# Designing a nanobody against a Spirochaetales NifU family protein

Target, possibly one domain of the protein: MADNIEKSVIDAINAIRPALQNDGGDIEFINYDAESKNAHVKLVGACAGCPMSQLTLTNGVQRYIRETVDPEITVINDNQI

Starting nanobody binder, numbered sequentially rather than by an antibody scheme: QVQLVESGGGLVQAGGSLRLSCAASGFIYSLSFIYWYRQAPGKEREWVAAINRAFDLTEYADSVKGRFTISRDNAKNTVYLQMNSLKPEDTAVYYCYVDNGGEYWGQGTQVTVSA

Predicted starting complex, target first:
């Protein structure tokens, strides 16, 4: 059960990467915690440097994952602990 | 830095249609959503629809679902709102909005639906 959700999260993140790469950044999957439904990621490159941009991008990733995987998943940006 | 310019508003009879445009300039993240809001006289501004720039993710307020369609043309950096089956209750100033590391609003375009 949890392994299927984690794979779906990874697949969703891989689908997001081209959009971020086109903007000059990228995203790394870190961990999916099935108990909390937290998906941990790290924004890299041009996406990493600005707190307001990080919030905008983290929200975009979360809305995509909630639509495509599970509406209860929260995305945590590990750049900001 | 981001500028949004709405156009396409006007006067239309109930049951009619209008298409609004939101032309954006400046850099917008691919994962950002662009929104339509509206504000009727004497009321608070309310959300109408949203679209993601990178993906086919659209959302609609219940009051417009089935009648309005949001779309985009990324080559023109433009978002559209097709409004069909218009009602007098849809009369409002329609605003384009984006959260792109900060909040950016257009100046609005008036839509008036007569009975």
């Amino acid at each position: 059960m949890a392994d299927n959700i984690e794979k779906s999260v990874i697949d969703a993140i891989n689908a997001i990467r081209p959009a971020l790469q086109n903007d000059g950044g990228d995203i790394e999957f870190i961990n999916y915690d099935a108990e909390s439904k937290n998906a941990h990621v790290k924004l890299v490159g041009a996406c990493a440097g600005c707190p307001m941009s990080q919030l905008t991008l983290t929200n975009g990733v979360q809305r995509y994952i909630r639509e495509t995987v599970d509406p209860e998943i929260t995305v945590i940006n590990d750049n900001q602990i | 830095q981001v500028q949004l310019v709405e156009s396409g508003g006007g006067l239309v009879q109930a049951g009619g249609s209008l298409r609004l445009s939101c032309a954006a300039s400046g850099f917008i993240y691919s994962l950002s959503f662009i929104y339509w809001y509206r504000q009727a006289p004497g009321k608070e501004r309310e959300w109408v629809a949203a679209i993601n720039r990178a993906f086919d993710l659209t959302e609609y307020a219940d009051s417009v679902k089935g009648r309005f369609t949001i779309s985009r043309d990324n080559a023109k950096n433009t978002v559209y709102l097709q409004m069909n089956s218009l009602k007098p209750e849809d009369t409002a100033v329609y605003y384009c909005y984006v959260d792109n590391g900060g909040e950016y609003w257009g100046q609005g375009t008036q839509v008036t639906v007569s009975a």

All structures and effects on binding here are computed predictions, not measurements.

## CDR1 and CDR3 against the target's helices

Problem 1. Binder F33 rests against target R63, while binder D99 and the G101 backbone hydrogen-bond to target T56. Do F33E, D99L and G101L destabilize the predicted association?

Solution. Yes, modelled association becomes less stable, so the starting design remains the reference, the best so far on which each round builds. No reliable pose emerges; losing D99's hydrogen bond may contribute.

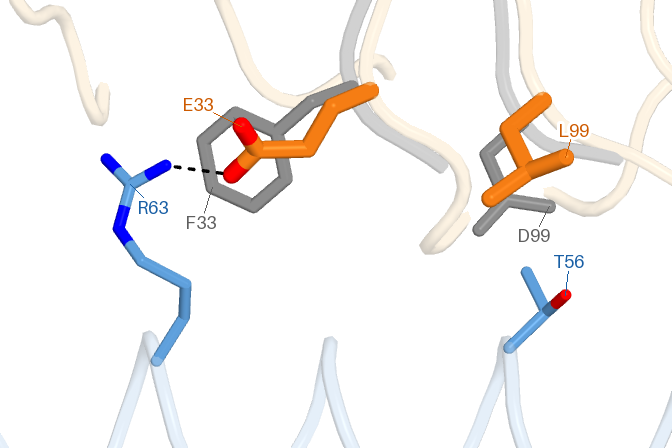
F33E and D99L near target T56 and R63, with old side chains gray, new ones orange and target residues blue. Throughout, dashed lines are the polar contacts of just the one model drawn; the text goes by what most predictions agree on, which may be fewer bonds.

Problem 2. Binder F33 and D99 contact target R63 and T56 respectively, and binder N100 grazes that threonine. Is the F33W, D99E, N100D variant predicted to bind more strongly?

Solution. No, predicted binding is weaker. Its placement is uncertain, though the larger side chains may fit poorly despite their similar chemistry.

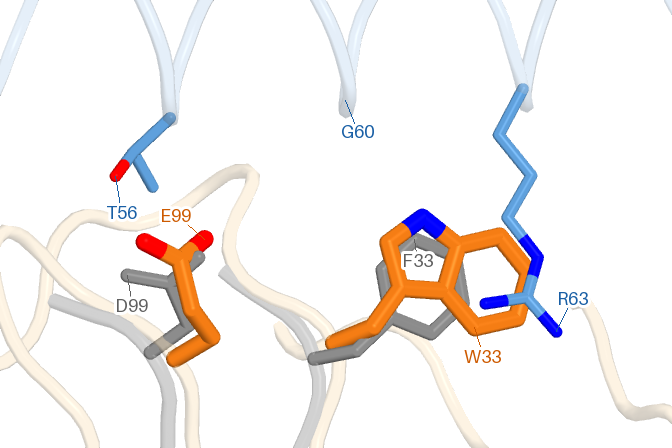
F33W and D99E near target T56, G60 and R63.

Problem 3. Binder Y29, S30 and G101 hydrogen-bond to target S53, D23 and T56 respectively. Could Y29P, S30T and G101R boost predicted affinity?

Solution. No, it likely falls sharply. The pose is unresolved, but adding proline and removing glycine could distort both loops.

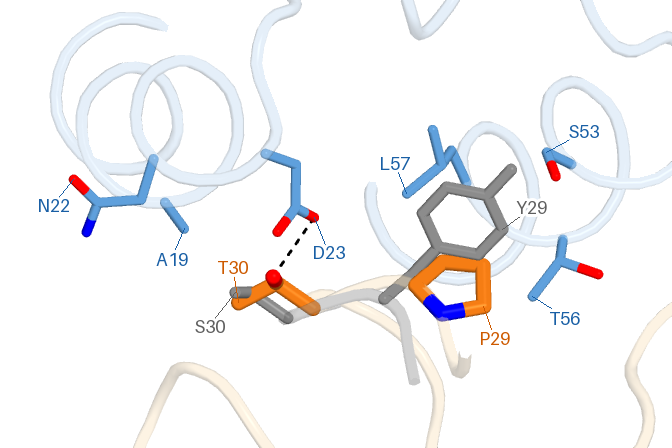
S30T and Y29P near target A19, D23 and S53.

## CDR2 and its neighboring loops

Problem 4. Binder F55 lies against target I16 and Y64, and binder L57 against target Y64 and E67; binder G102 has no lasting contact. Do F55Y, L57I and G102S make the modelled complex less stable?

Solution. Yes, predicted stability drops. The packing partners persist and binder Y55 adds a hydrogen bond to target G60's backbone, so the contacts do not explain the loss.

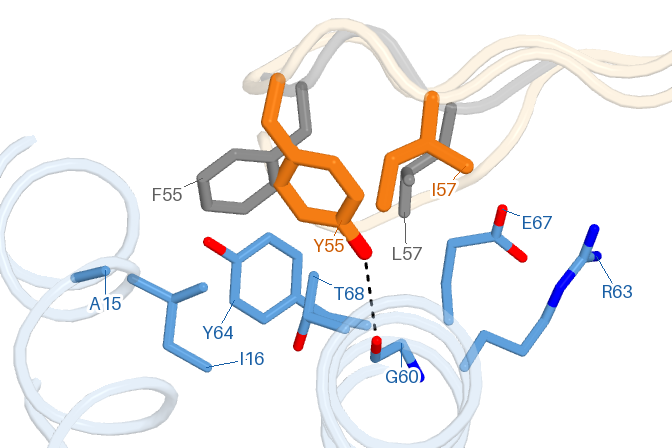
F55Y and L57I near target I16, G60, Y64 and E67.

Problem 5. Binder A54 brushes target A19, and binder D99 hydrogen-bonds to target T56. Are A54Y and D99L predicted to strengthen binding?

Solution. No, computed binding is much weaker. Without a dependable pose, the cause stays open.

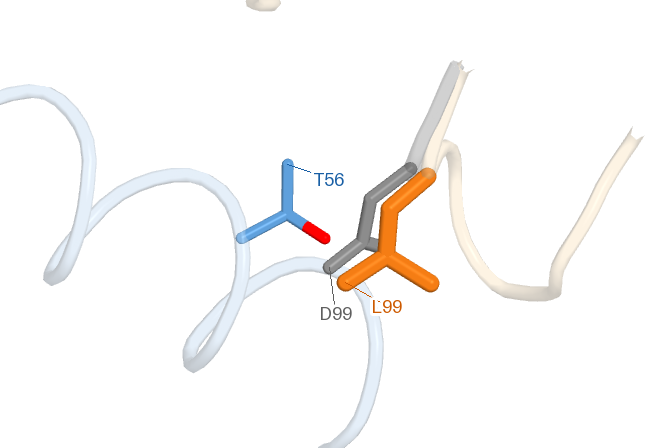
D99L beside target T56, overlaid on the reference pose.

Problem 6. Binder Y29 and D99 hydrogen-bond to target S53 and T56, while binder L31 nestles against target I16 and L20. Could Y29L, L31K and D99N raise expected affinity?

Solution. No, expected affinity drops steeply. The new contacts are uncertain, but placing lysine's charge among hydrophobic residues is probably costly.

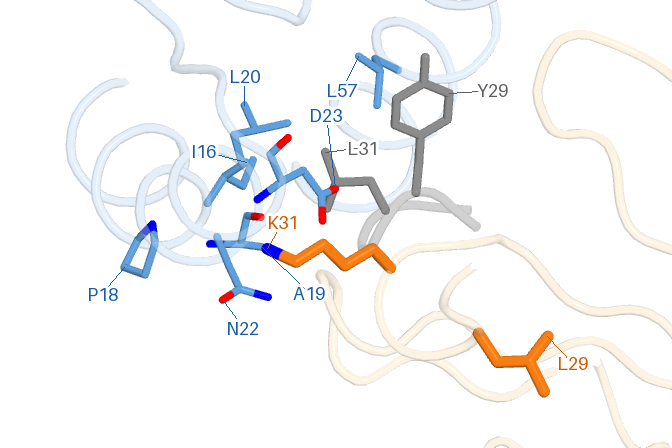
L31K and Y29L near target I16, L20 and D23, overlaid on the reference pose.

Problem 7. Binder Y29 contacts target S53 and L57, binder F33 meets target R63, and binder N100 skims target T56. Do Y29L, F33W and N100D loosen the predicted association?

Solution. Yes, it is modelled as less stable. No clear arrangement emerges, although leucine's inability to replace tyrosine's hydrogen bond may matter.

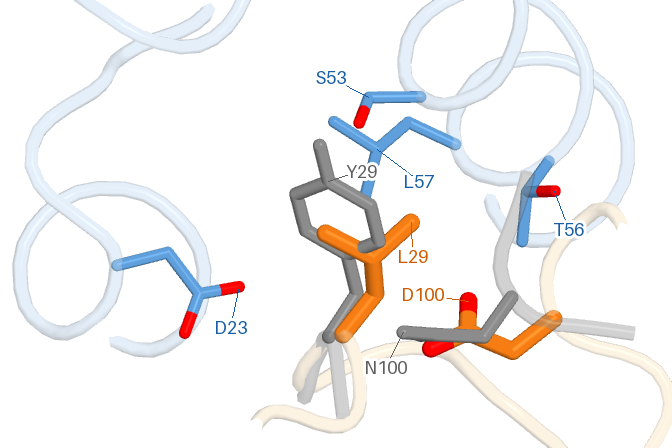
Y29L and N100D near target S53, T56 and L57.

Problem 8. Binder L57 leans on target Y64 and E67, with binder F33 and N100 placed as before. Is the F33W, L57T, N100D variant predicted to bind more tightly?

Solution. No, predicted binding is far weaker, with no settled pose. Two mutations are shared with round 7, suggesting that in their company a small, polar threonine here costs more than Y29L.

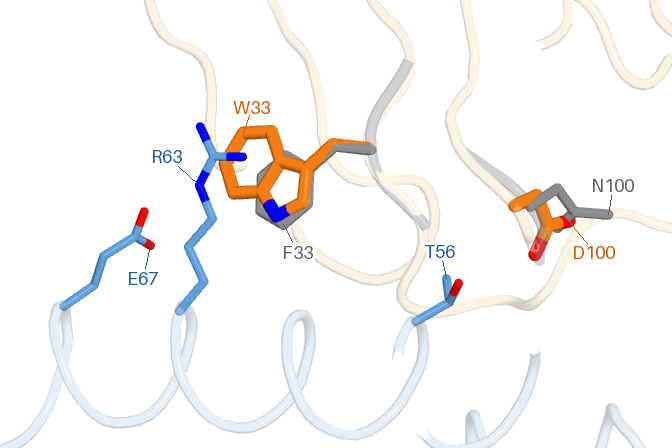
F33W and N100D near target T56, R63 and E67.

Problem 9. Binder A50 and A54 only graze target R63 and A19 respectively; binder D99 hydrogen-bonds to target T56. Could A50D, A54Y and D99L boost modelled affinity?

Solution. Yes, modelled binding improves, and all three mutations enter the reference. Binder D50 forms a salt bridge with target R63, binder Y54 covers target P18 and A19, and binder L99 scarcely reaches target T56. Binder Y29 and L31 gain packing against target D23 and A19 respectively. Only A50D separates this variant from round 5, so the new charge pair probably makes the difference.

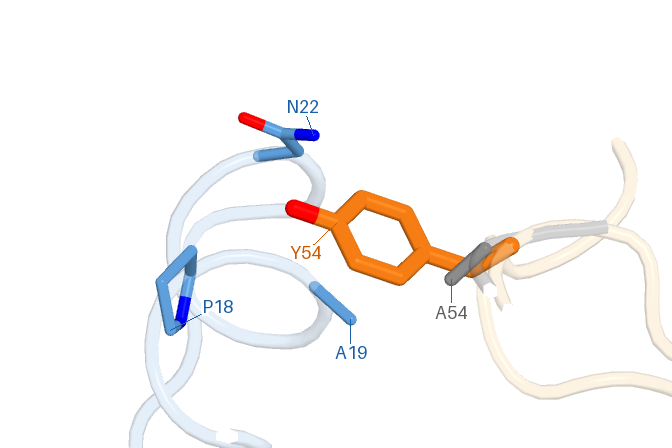
A54Y near target P18, A19 and N22.

## The hydrophobic patch and the surroundings of target R63

Problem 10. Binder L31 sits among target I16, A19, L20 and G60, while binder N100 brushes target T56. Do L31V and N100V destabilize the computed complex?

Solution. Yes, predicted stability falls greatly. The pose is unreliable, but valine may be too short to fill leucine's place.

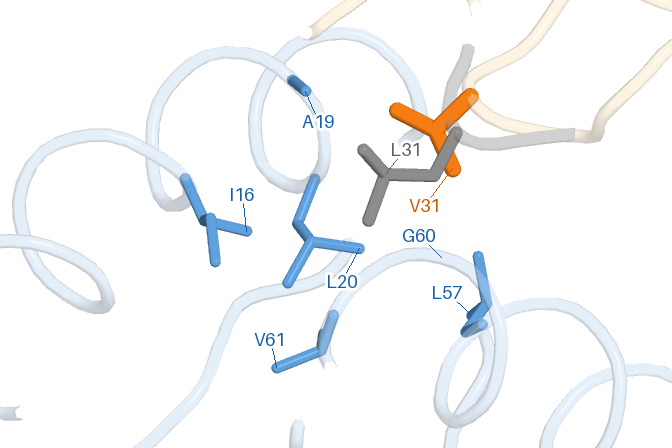
L31V near target I16, L20 and G60, overlaid on the reference pose.

Problem 11. Binder F33 packs against target R63, with which binder E59 forms a salt bridge. Is the F33E, E59Q variant predicted to bind more strongly?

Solution. No, it is predicted to bind much more weakly. Binder E33 keeps the packing and gains a salt bridge, but Q59 hardly reaches the arginine, and binder L31 loses target G60. Relocating the charge apparently cannot replace the original arrangement.

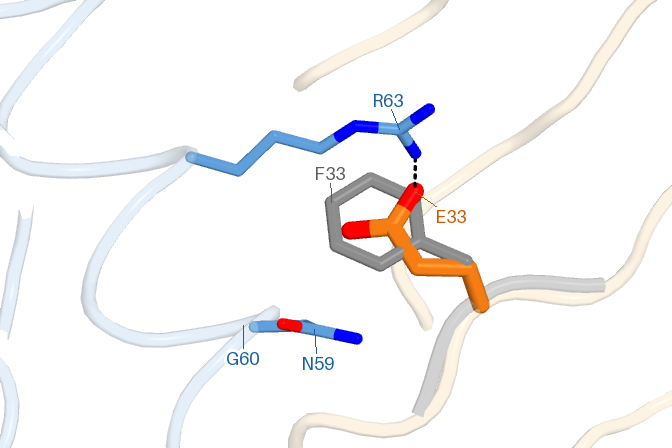
F33E near target N59, G60 and R63.

Problem 12. Binder F55 contacts target I16 and Y64, and binder L99 skims target T56. Could F55K and L99D improve predicted affinity?

Solution. No, it likely declines sharply. Binder D99 regains its hydrogen bond, but binder K55 keeps only target Y64, and binder L31 loses target G60. Lost hydrophobic packing plausibly outweighs the restored bond.

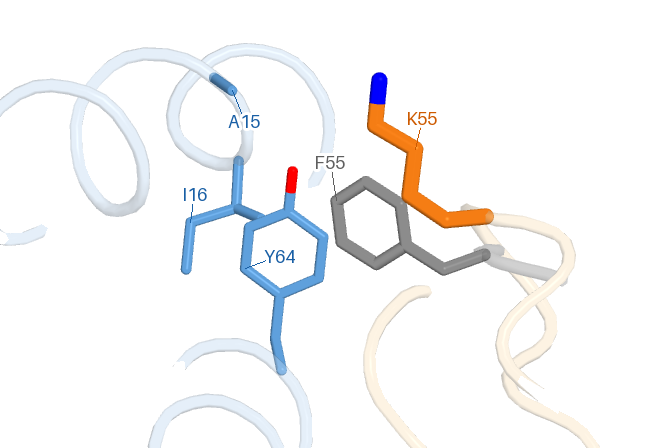
F55K near target A15, I16 and Y64.

Problem 13. Binder L31 occupies the patch around target L20, binder Y54 covers target P18 and A19, and binder E59 pairs with target R63. Do L31A, Y54I and E59Q make the predicted association less stable?

Solution. Yes, much less stable in the model. No trustworthy pose results; shrinking two packing residues while neutralizing a charge may remove too much.

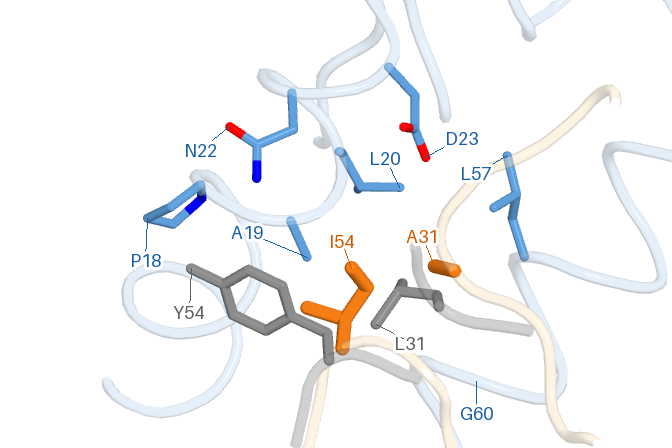
L31A and Y54I near target P18, A19 and L20, overlaid on the reference pose.

Problem 14. Binder Y29 hydrogen-bonds to target S53, binder D50 pairs with target R63, and binder F55 meets target I16 and Y64. Are Y29F, D50A and F55K expected to tighten binding?

Solution. No, expected binding is far weaker. The placement is unclear, but losing a hydroxyl, a charge and an aromatic ring could each contribute.

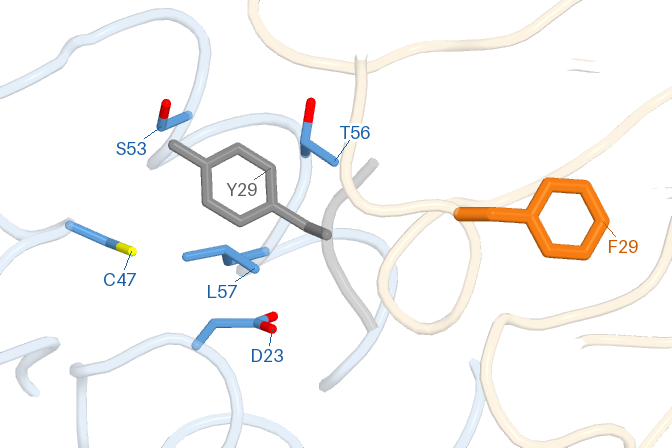
Y29F near target D23, C47 and S53, overlaid on the reference pose.

Problem 15. Binder F33 rests on target R63, and binder L99 grazes target T56. Could F33N and L99I boost computed affinity?

Solution. No, computed affinity decreases. Binder N33 and the binder L57 backbone hydrogen-bond to target R63, and both residues pack against it, while binder I99 stays marginal. Binder E59 loses its salt bridge, which may outweigh those gains.

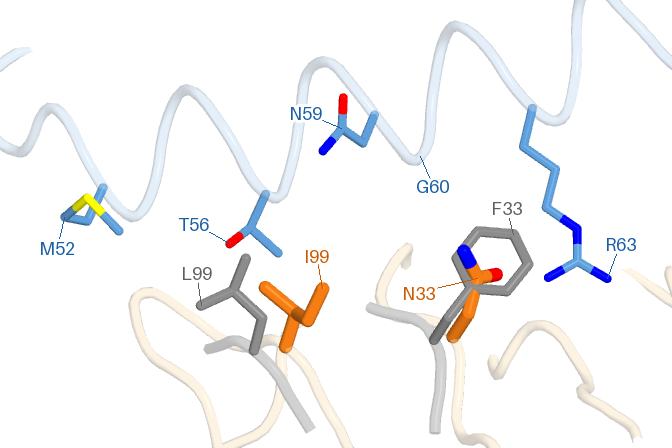
F33N and L99I near target T56 and R63.

Problem 16. Binder L31 fills the hydrophobic patch, binder E59 pairs with target R63, and binder G101 brushes target M52, S53 and T56. Do L31P, E59D and G101K destabilize the modelled association?

Solution. Yes, predicted stability drops steeply. With the pose undetermined, one can only suspect that proline distorts CDR1 or that the shorter aspartate cannot reach the arginine.

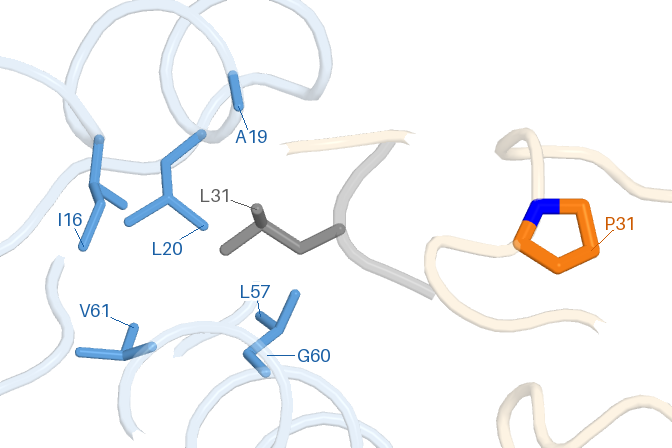
L31P near target I16, L20 and G60, overlaid on the reference pose.

## CDR1 and the interface rim

Problem 17. Binder S30 touches target A19 and hydrogen-bonds to target D23. Binder D56 has no regular partner, and binder L57 meets target Y64 and E67. Is the S30N, D56P, L57I variant predicted to bind more strongly?

Solution. Yes, predicted binding strengthens, and this becomes the reference. Binder N30 adds a hydrogen bond to target A19's backbone and packs against target D23. Binder I57 keeps the same partners, binder P56 stays unengaged, and target A19 trades binder L31 for F55. Asparagine's reach or proline's rigidity may help, but neither is isolated.

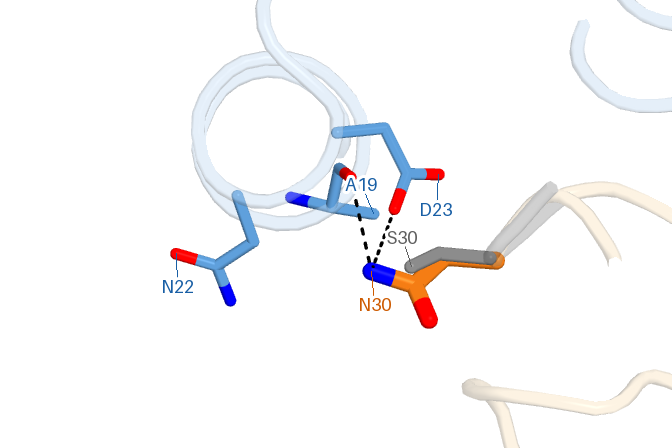
S30N near target A19, N22 and D23.

Problem 18. Binder Y35 lightly touches target N59 and R63, as binder N100 does target T56. Could Y35Q and N100S raise predicted affinity?

Solution. Yes, it likely rises, and both mutations are kept. Binder Q35 has no persistent contact and S100 remains marginal, yet binder Y29 now packs against target T56, and binder L99 against target L55 and T56. The benefit may be indirect, with smaller side chains letting others settle closer.

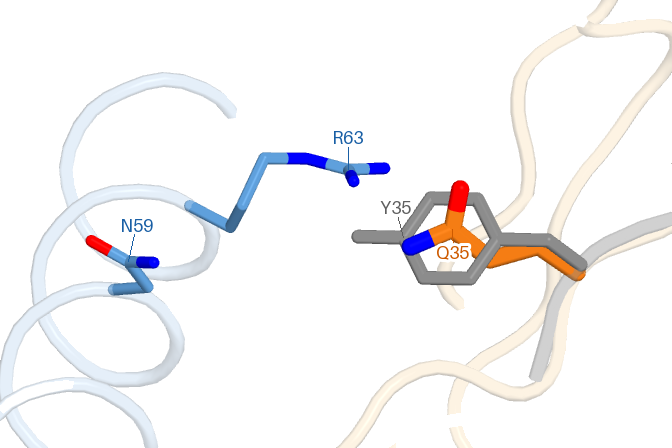
Y35Q near target N59 and R63.

## The whole interface

The best design comes from round 18 and carries S30N, Y35Q, A50D, A54Y, D56P, L57I, D99L and N100S. Its interface is confidently modelled, and its predicted binding is far better than the starting design's.

Final sequence: QVQLVESGGGLVQAGGSLRLSCAASGFIYNLSFIQWYRQAPGKEREWVADINRYFPITEYADSVKGRFTISRDNAKNTVYLQMNSLKPEDTAVYYCYVLSGGEYWGQGTQVTVSA

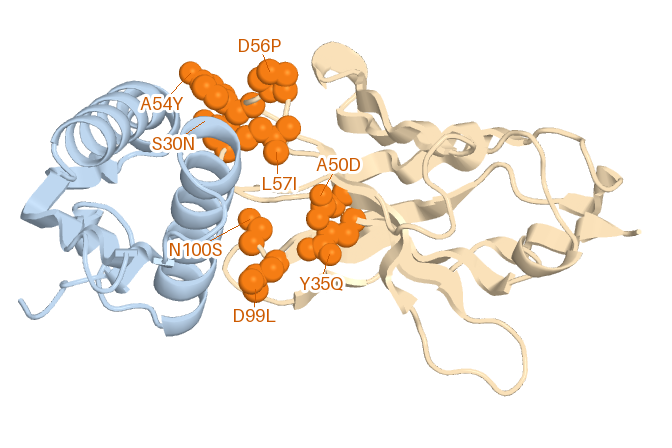
The final complex, with the target pale blue, the binder pale orange and side chains changed from the start as orange spheres.

The predictions favor surrounding target R63 with two acids, binder D50 and E59, and the ring of binder F33. They also favor hydrophobic cover for the helices: binder L31 on target I16, L20, L57 and G60; aromatic binder Y54 and F55 on target A19; binder F55 and I57 on target Y64; and binder L99 on target L55 and T56.

Hydrogen bonds complete the modelled interface. Binder Y29 engages target S53, the binder G101 backbone engages target T56, and binder N30 engages target A19 and D23, with binder F27 also resting on that aspartate.

The predictions disfavor variants that put a charge, a shorter side chain or proline at binder position 31, put lysine at 55, or replace Y29, F33, E59 or G101. Those mutations all come in combinations, so each warning is an inference. Context matters too: A54Y and D99L lower predicted binding as a pair, yet raise it when joined by an aspartate facing target R63.